# Fitting a minibinder to an NlpC/P60 domain

The surface this minibinder covers is mostly loops, with exposed aromatic side chains and glycine backbone beside an acidic stretch of helix. It belongs to an NlpC/P60 domain-containing protein from the Terrabacteria group, and the 79-residue binder meets it with its first and third helices.

Target sequence: MDYQPYVQKAIGWAKQQLESSDYCFLCLAFVEDAYEKSNGIEIFGGSTATESAELYAVLRGAGVPPPGAFVFYDWTGTIHGVTKNWGHVGLSCGDGKIIHAWGKVREDDYLAVEQLEAPPGSTPPRYIGWVGVERILQGHRGGNLPHDS

Starting binder: DRELIEGLARMIRHFLEKLRRYGVADDPAVQRLRAEFREAIEKRDLESLQRLAATALALYAILKKARKEEHEEEEERRQ

Predicted complex (target, then binder):
Amino acid sequence: MDYQPYVQKAIGWAKQQLESSDYCFLCLAFVEDAYEKSNGIEIFGGSTATESAELYAVLRGAGVPPPGAFVFYDWTGTIHGVTKNWGHVGLSCGDGKIIHAWGKVREDDYLAVEQLEAPPGSTPPRYIGWVGVERILQGHRGGNLPHDS
Amino acid sequence: DRELIEGLARMIRHFLEKLRRYGVADDPAVQRLRAEFREAIEKRDLESLQRLAATALALYAILKKARKEEHEEEEERRQ
Repeated sequence: MDYQPYVQKAIGWAKQQLESSDYCFLCLAFVEDAYEKSNGIEIFGGSTATESAELYAVLRGAGVPPPGAFVFYDWTGTIHGVTKNWGHVGLSCGDGKIIHAWGKVREDDYLAVEQLEAPPGSTPPRYIGWVGVERILQGHRGGNLPHDS
Repeated sequence: DRELIEGLARMIRHFLEKLRRYGVADDPAVQRLRAEFREAIEKRDLESLQRLAATALALYAILKKARKEEHEEEEERRQ
């Protein structure tokens, strides 16, 4: 299967969201929407970035993330009054940059993310690895969601 | 706290939209969530919004897991 069109659409969609605050607290939803909304598909990750990293069996130290990869980090912070490792995730552009929701949608070098200022009471994000488009789209459901248009 | 309230509201709206796209908007639990969310936003009730965000995530997680399992069962039957 040729995944290049899926990747190109996802990255293009993500770049259109730069500076948006619509995905605050929703880093996983952001990268999943990049594929789902731009391609009209459903993908089956976890409910948090940490759960998705575990589900995808993300590997540390796998080189520069290829285009369209999900790039995962550990991050402990407070969302809806619950403090735990929610994780963090971004969408790889393939040149060492990711597009990710960190407060607002921004573009950063994937390793420079570890140096971002962490919110009070939270940990800095720590890079753990990436998963490629072939795994992300494994078993995806295409088709006619009620509001594809 | 204004930014936190707005962030929680965006989070809850996002999950409500996902639940709608998955075809369960008429589920009684989803309708209660929508009604309680509307009231909590109107009152700027932070404690309720935190509880409702947790509820929205839990409903979404349950639905996402169920859809994943249904899809995996369909794939197994094709083999």

All structures and binding outcomes here are computed predictions, and none has been measured. Each candidate is made from the parent, the best design so far, and its swaps carry forward only if it improves on that parent.

## 1. K64I

Lys64, on the binder's third helix, forms a salt bridge with target Glu32, lies against Gly45 and Gly46, and hydrogen-bonds to the Gly46 backbone. Can isoleucine take its place?

Predicted affinity decreases sharply, and the binder can no longer be placed reliably on the target. Isoleucine has neither a charge nor a side-chain donor, which this polar site probably needs.

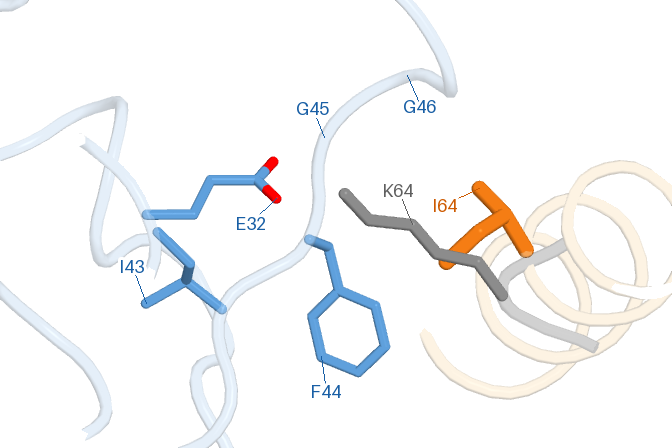
K64I, with the old side chain in gray, the new one in orange, and target Glu32, Gly45 and Gly46 among the residues in blue. Each close-up shows one of several predicted models, with close polar atoms joined by dashes; only those that persist from model to model count as bonds in the text.

## 2. Q50I

Gln50, early in the binder's third helix, rests against target His80. How does isoleucine fare there?

The candidate comes out behind in the prediction. Ile50 still meets His80, so the contacts do not explain the loss.

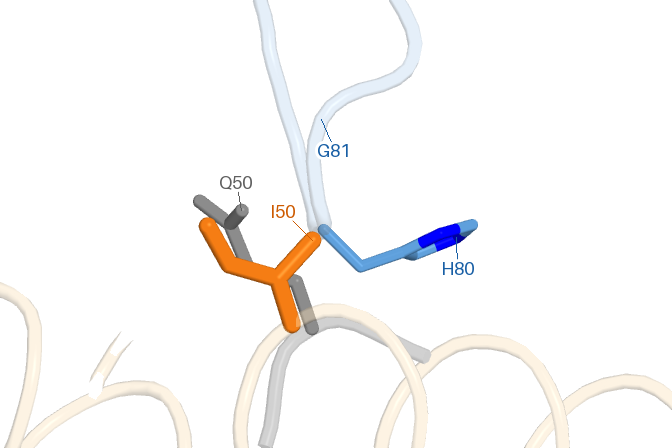
Q50I beside target His80 and Gly81.

## 3. E70I

Farther along that helix, binder Glu70 only grazes target Arg141. What follows from trading its charge for isoleucine?

The calculation favors this candidate, which becomes the parent. Ile70 has no lasting contact with the target, but binder Tyr22 now reaches target Glu36 and Pro146, and binder His71 moves its hydrogen bond from the backbone of target Gly139 to that of Gln138. Binder Arg67 also sits clear of the like-charged target Arg141. The benefit is probably indirect.

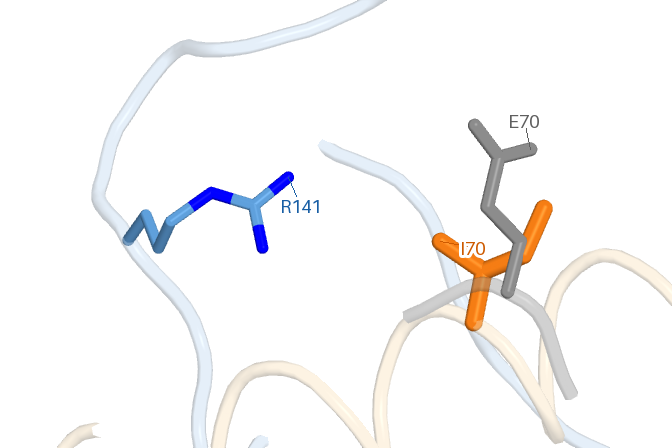
E70I with target Arg141.

## 4. H71T + E75R

Late in the third helix, binder His71 touches target Phe44 and Gly139 and bonds to the Gln138 backbone, while binder Glu75 also meets Gly139. What if they become threonine and arginine, respectively?

The candidate is far inferior by the score, with no dependable binding arrangement to inspect. Losing the histidine ring is a plausible cause, but this pair alone cannot separate the swaps.

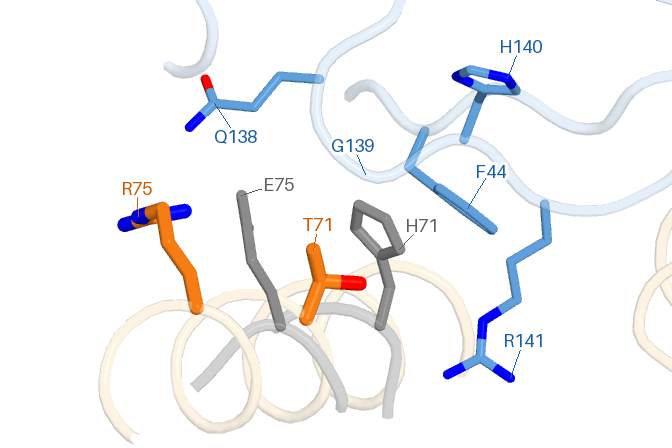
H71T + E75R with target Phe44 and the stretch from Gln138 to Arg141.

## 5. L57H + E75R

Binder Leu57, in the third helix, leans on target Trp86, and binder Glu75 on target Gly139. How does histidine at 57 combine with arginine at 75?

Predicted affinity increases, and both swaps enter the parent. His57 keeps the Trp86 contact and adds hydrogen bonds to target His80 and the Ser47 backbone, while Arg75 still touches Gly139. The new bonds may help, though this candidate cannot assign the credit. Since Arg75 is tolerated here, H71T looks the likelier cause of the previous loss.

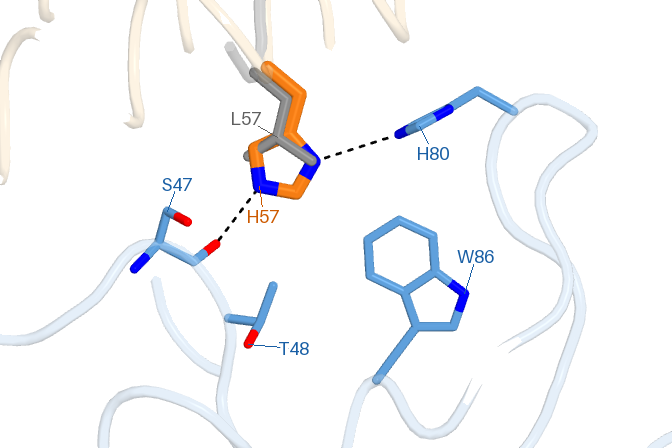
L57H among target Ser47, Thr48, His80 and Trp86.

## 6. H71M

Binder His71 still lies against target Phe44 and Gly139 and bonds to the Gln138 backbone. Would methionine serve as well?

The swap is disfavored by the calculation. Met71 touches both Phe44 and Gly139 but loses the hydrogen bond, and binder Arg75 leaves Gly139. Together with the threonine candidate, this suggests that the site prefers a ring able both to pack and to reach the backbone with a polar group.

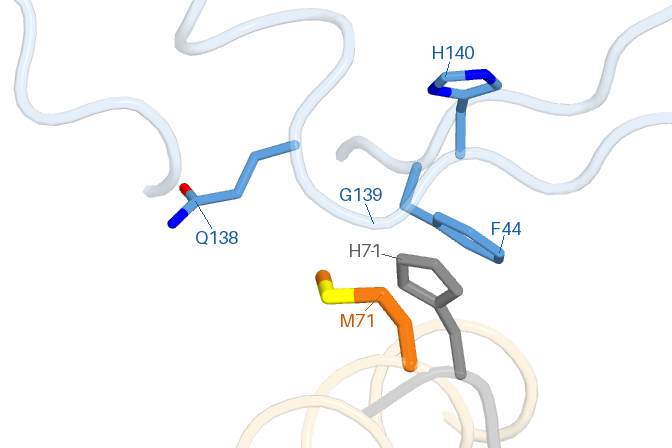
H71M near target Phe44, Gln138, Gly139 and His140.

## 7. Y22M

Tyr22 ends the binder's first helix and, in this parent, rests on target Glu42. What does a flexible methionine do here?

Predicted affinity decreases. Met22 scarcely reaches Glu42, and binder Met11 loses target Phe25, although new salt bridges form along the first helix. The broad tyrosine ring may help seat that helix.

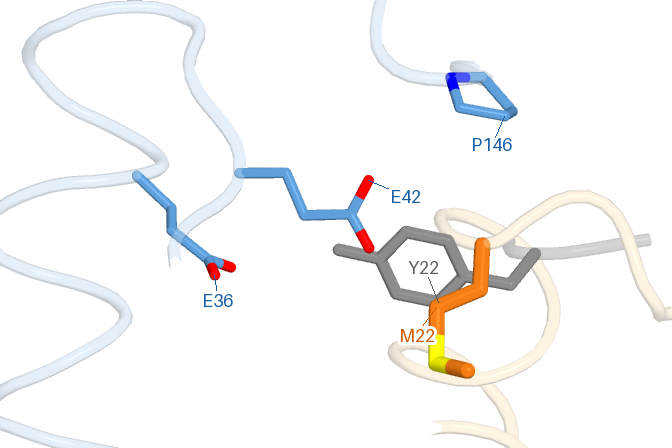
Y22M with target Glu36, Glu42 and Pro146.

## 8. R67V

Binder Arg67, on the third helix, makes a salt bridge with target Glu42 and touches Phe44. How much changes with a small, uncharged valine?

The candidate comes out about level in the prediction, so the parent keeps arginine. Val67 retains Phe44 and gives up the bridge. That ion pair may be worth little, or new contacts from binder Lys64 and His71 may offset its loss.

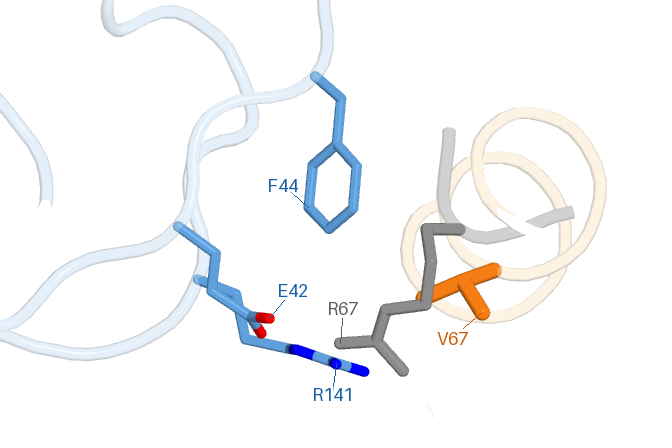
R67V beside target Glu42, Phe44 and Arg141.

## 9. A53H

Binder Ala53 sets its methyl group against target His80 from the third helix. What does the larger histidine bring?

It comes out far behind in the prediction. His53 merely brushes target Ile79, binder Ala54 loses His80, and binder His57 loses both its bond to His80 and its contact with target Trp86. The ring probably lacks room and pries this part of the interface apart.

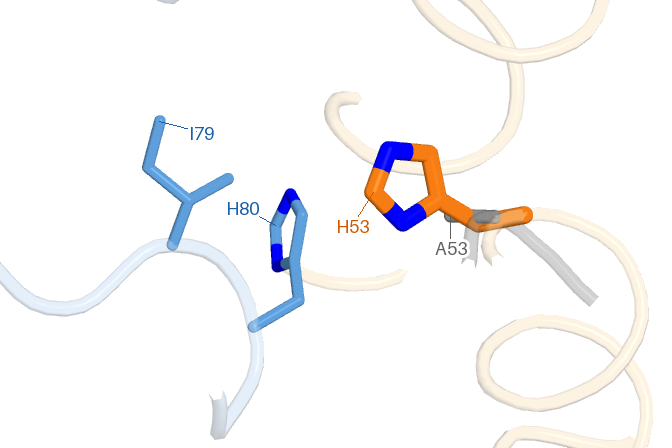
A53H next to target Ile79 and His80.

## 10. H14Y

In the middle of the first helix, binder His14 contacts target Leu26 and Ala29. Does tyrosine suit this spot?

The candidate is superior by the score and becomes the parent. Tyr14 keeps both contacts, adds target Tyr23 and hydrogen-bonds to target Asp33. Its longer reach likely lets it cover the nonpolar patch while offering a hydroxyl to the acid. Binder Lys18 and Arg20 also pick up Leu145 and the His147 backbone, respectively, in the target's tail.

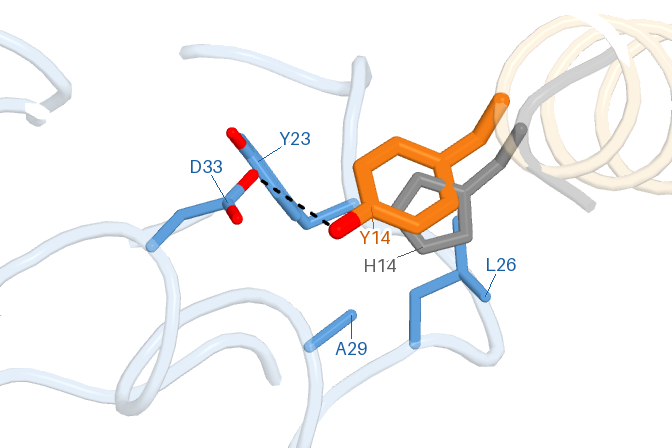
H14Y among target Tyr23, Leu26, Ala29 and Asp33.

## 11. Y22Q

Binder Tyr22 now lies against target Leu145. How does a polar glutamine compare at this helix end?

The calculation disfavors it. Gln22 makes only glancing contact with target Glu42, and the newly gained tail contacts of binder Lys18 and Arg20 disappear. With methionine and glutamine both falling short, the aromatic ring seems to be the useful feature.

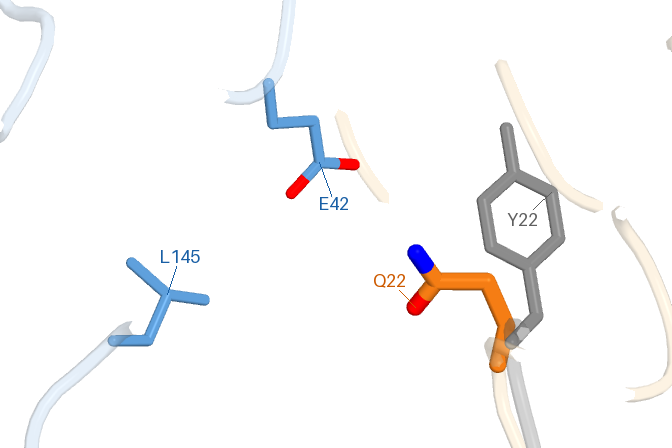
Y22Q with target Glu42 and Leu145.

## 12. R21E

Binder Arg21, on the first helix, pairs with target Asp148, touches Leu145 and shares a backbone hydrogen bond with His147, but it sits near the positive target Lys37. What does reversing its charge do?

Predicted affinity is essentially unchanged, and the parent stays. Glu21 holds no consistent contact, and binder Lys18 loses target Asp33 and Leu145. Relief from repulsion may balance these losses, or the tail contacts may contribute little.

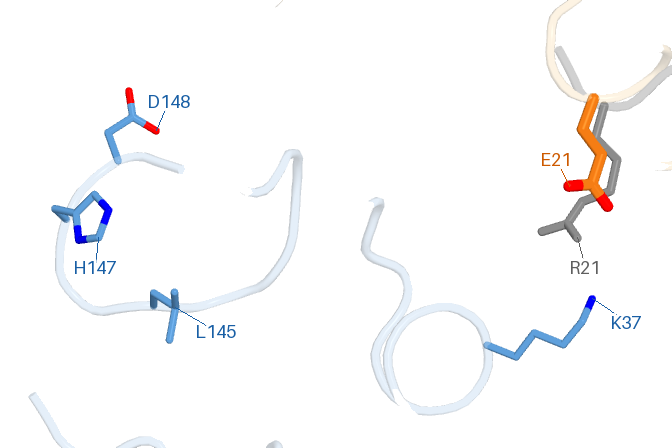
R21E with target Lys37, Leu145, His147 and Asp148.

## 13. L4M + E72F

Binder Leu4, early in the first helix, meets target Phe25, while binder Glu72, late in the third, skims target Gly139. What comes of methionine at 4 and phenylalanine at 72?

The pair is inferior by the score. Met4 keeps Phe25 and Phe72 settles against Gly139, but binder Tyr14 loses target Tyr23. A small shift in seating may be responsible, and neither swap can be singled out.

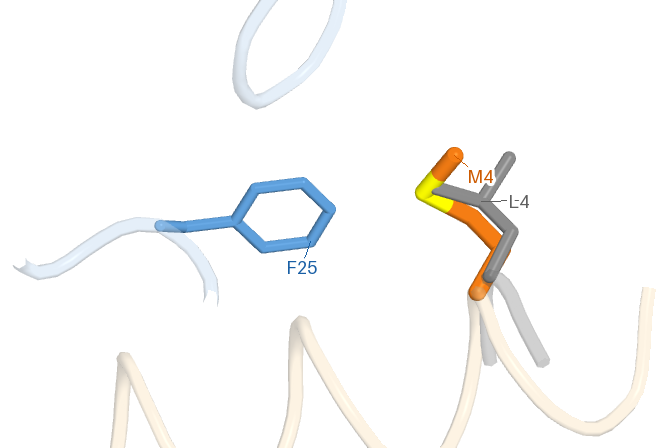
L4M beside target Phe25.

## 14. Y14R

Binder Tyr14 covers target Tyr23, Leu26 and Ala29 and bonds to Asp33. With that acid nearby, how does arginine fare?

Predicted affinity decreases steeply. Arg14 hydrogen-bonds to Tyr23 and keeps Leu26, but loses Ala29 and Asp33 and ends up near target Lys37. Poorer packing and charge repulsion are likely reasons: a nearby acid does not guarantee a salt bridge.

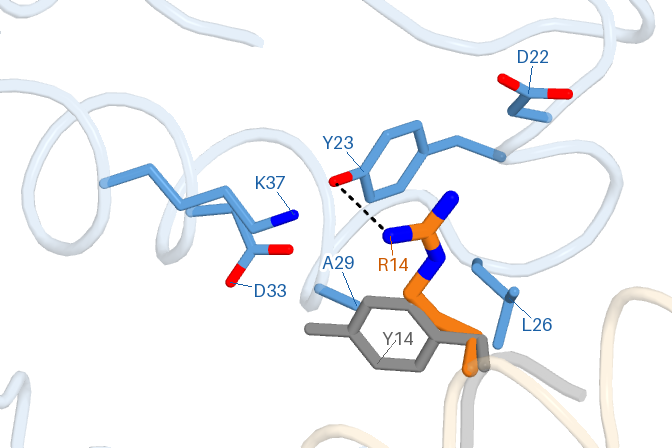
Y14R among target Tyr23, Leu26, Ala29, Asp33 and Lys37.

## 15. G23V

Binder Gly23, in the loop after the first helix, lies just within reach of target His147. What happens when it becomes valine?

The candidate comes out behind in the prediction. Val23 finds no stable partner, and binder Lys18 and Arg20 lose the target's tail. The turn may need a backbone shape that glycine adopts easily and branched valine resists.

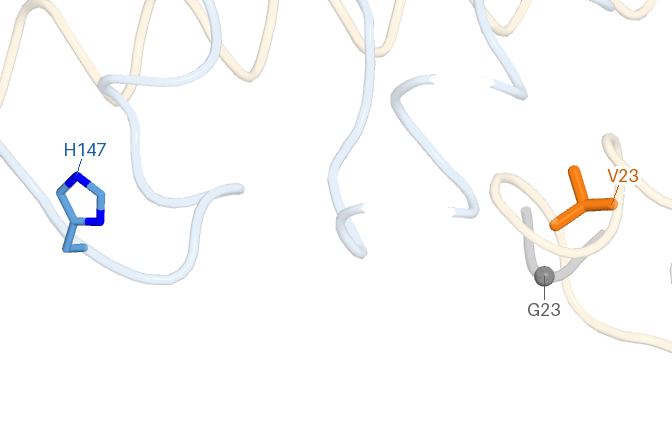
G23V with target His147.

## 16. H57L

Binder His57 touches target Trp86 and bonds to His80 and the Ser47 backbone. What if the original leucine returns while binder Arg75 stays?

The reversal is disfavored by the calculation. Leu57 preserves the Trp86 contact but makes neither hydrogen bond. This isolates a predicted benefit from histidine, probably through those bonds, while the worth of Arg75 alone remains unknown.

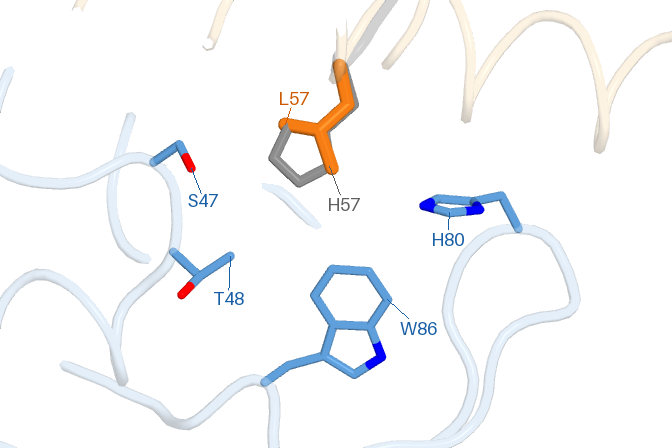
H57L among target Ser47, Thr48, His80 and Trp86.

## What this target wants from a binder

The best design is candidate 10, carrying H14Y + L57H + E70I + E75R. It is far superior to the start by the score, and its interface is predicted with confidence.

Final binder: DRELIEGLARMIRYFLEKLRRYGVADDPAVQRLRAEFREAIEKRDLESLQRLAATAHALYAILKKARKEIHEEERERRQ

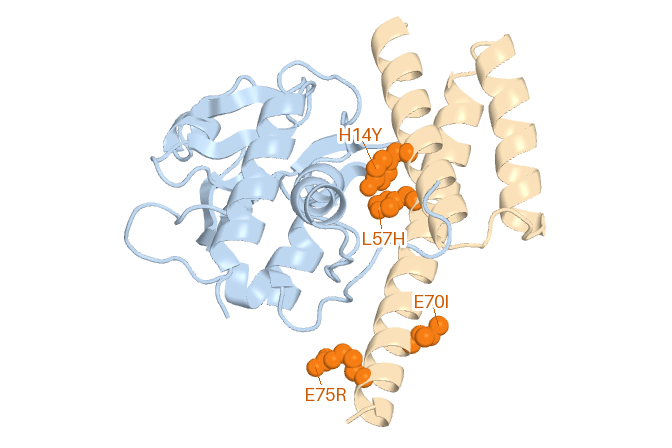
The whole final complex, with the target in pale blue, the binder in pale orange and the side chains changed from the start as orange spheres.

On the binder's first helix, the predictions favor tyrosine at 14, spanning the nonpolar patch around target Leu26 and bonding to Asp33, and an aromatic ring at 22, followed by glycine in the turn. Binder Met11 and Phe15 also cover Leu26, and binder Lys18 pairs with target Asp33 and Glu36, though these three binder positions were never varied.

On the third helix, they favor glutamine at 50 and a small residue at 53 against target His80, histidine at 57 for packing with hydrogen bonds, lysine at 64 facing target Glu32 and the glycine loop, and histidine at 71 between target Phe44 and the backbone near Gly139. Isoleucine is preferred to glutamate at 70, apparently indirectly, while the salt bridges from binder positions 21 and 67 each seem dispensable.

The predictions argue against bulk at 53, arginine at 14 and valine in the turn, and against exchanging the hydrogen-bonding side chains at 57, 64 and 71 for purely hydrophobic ones.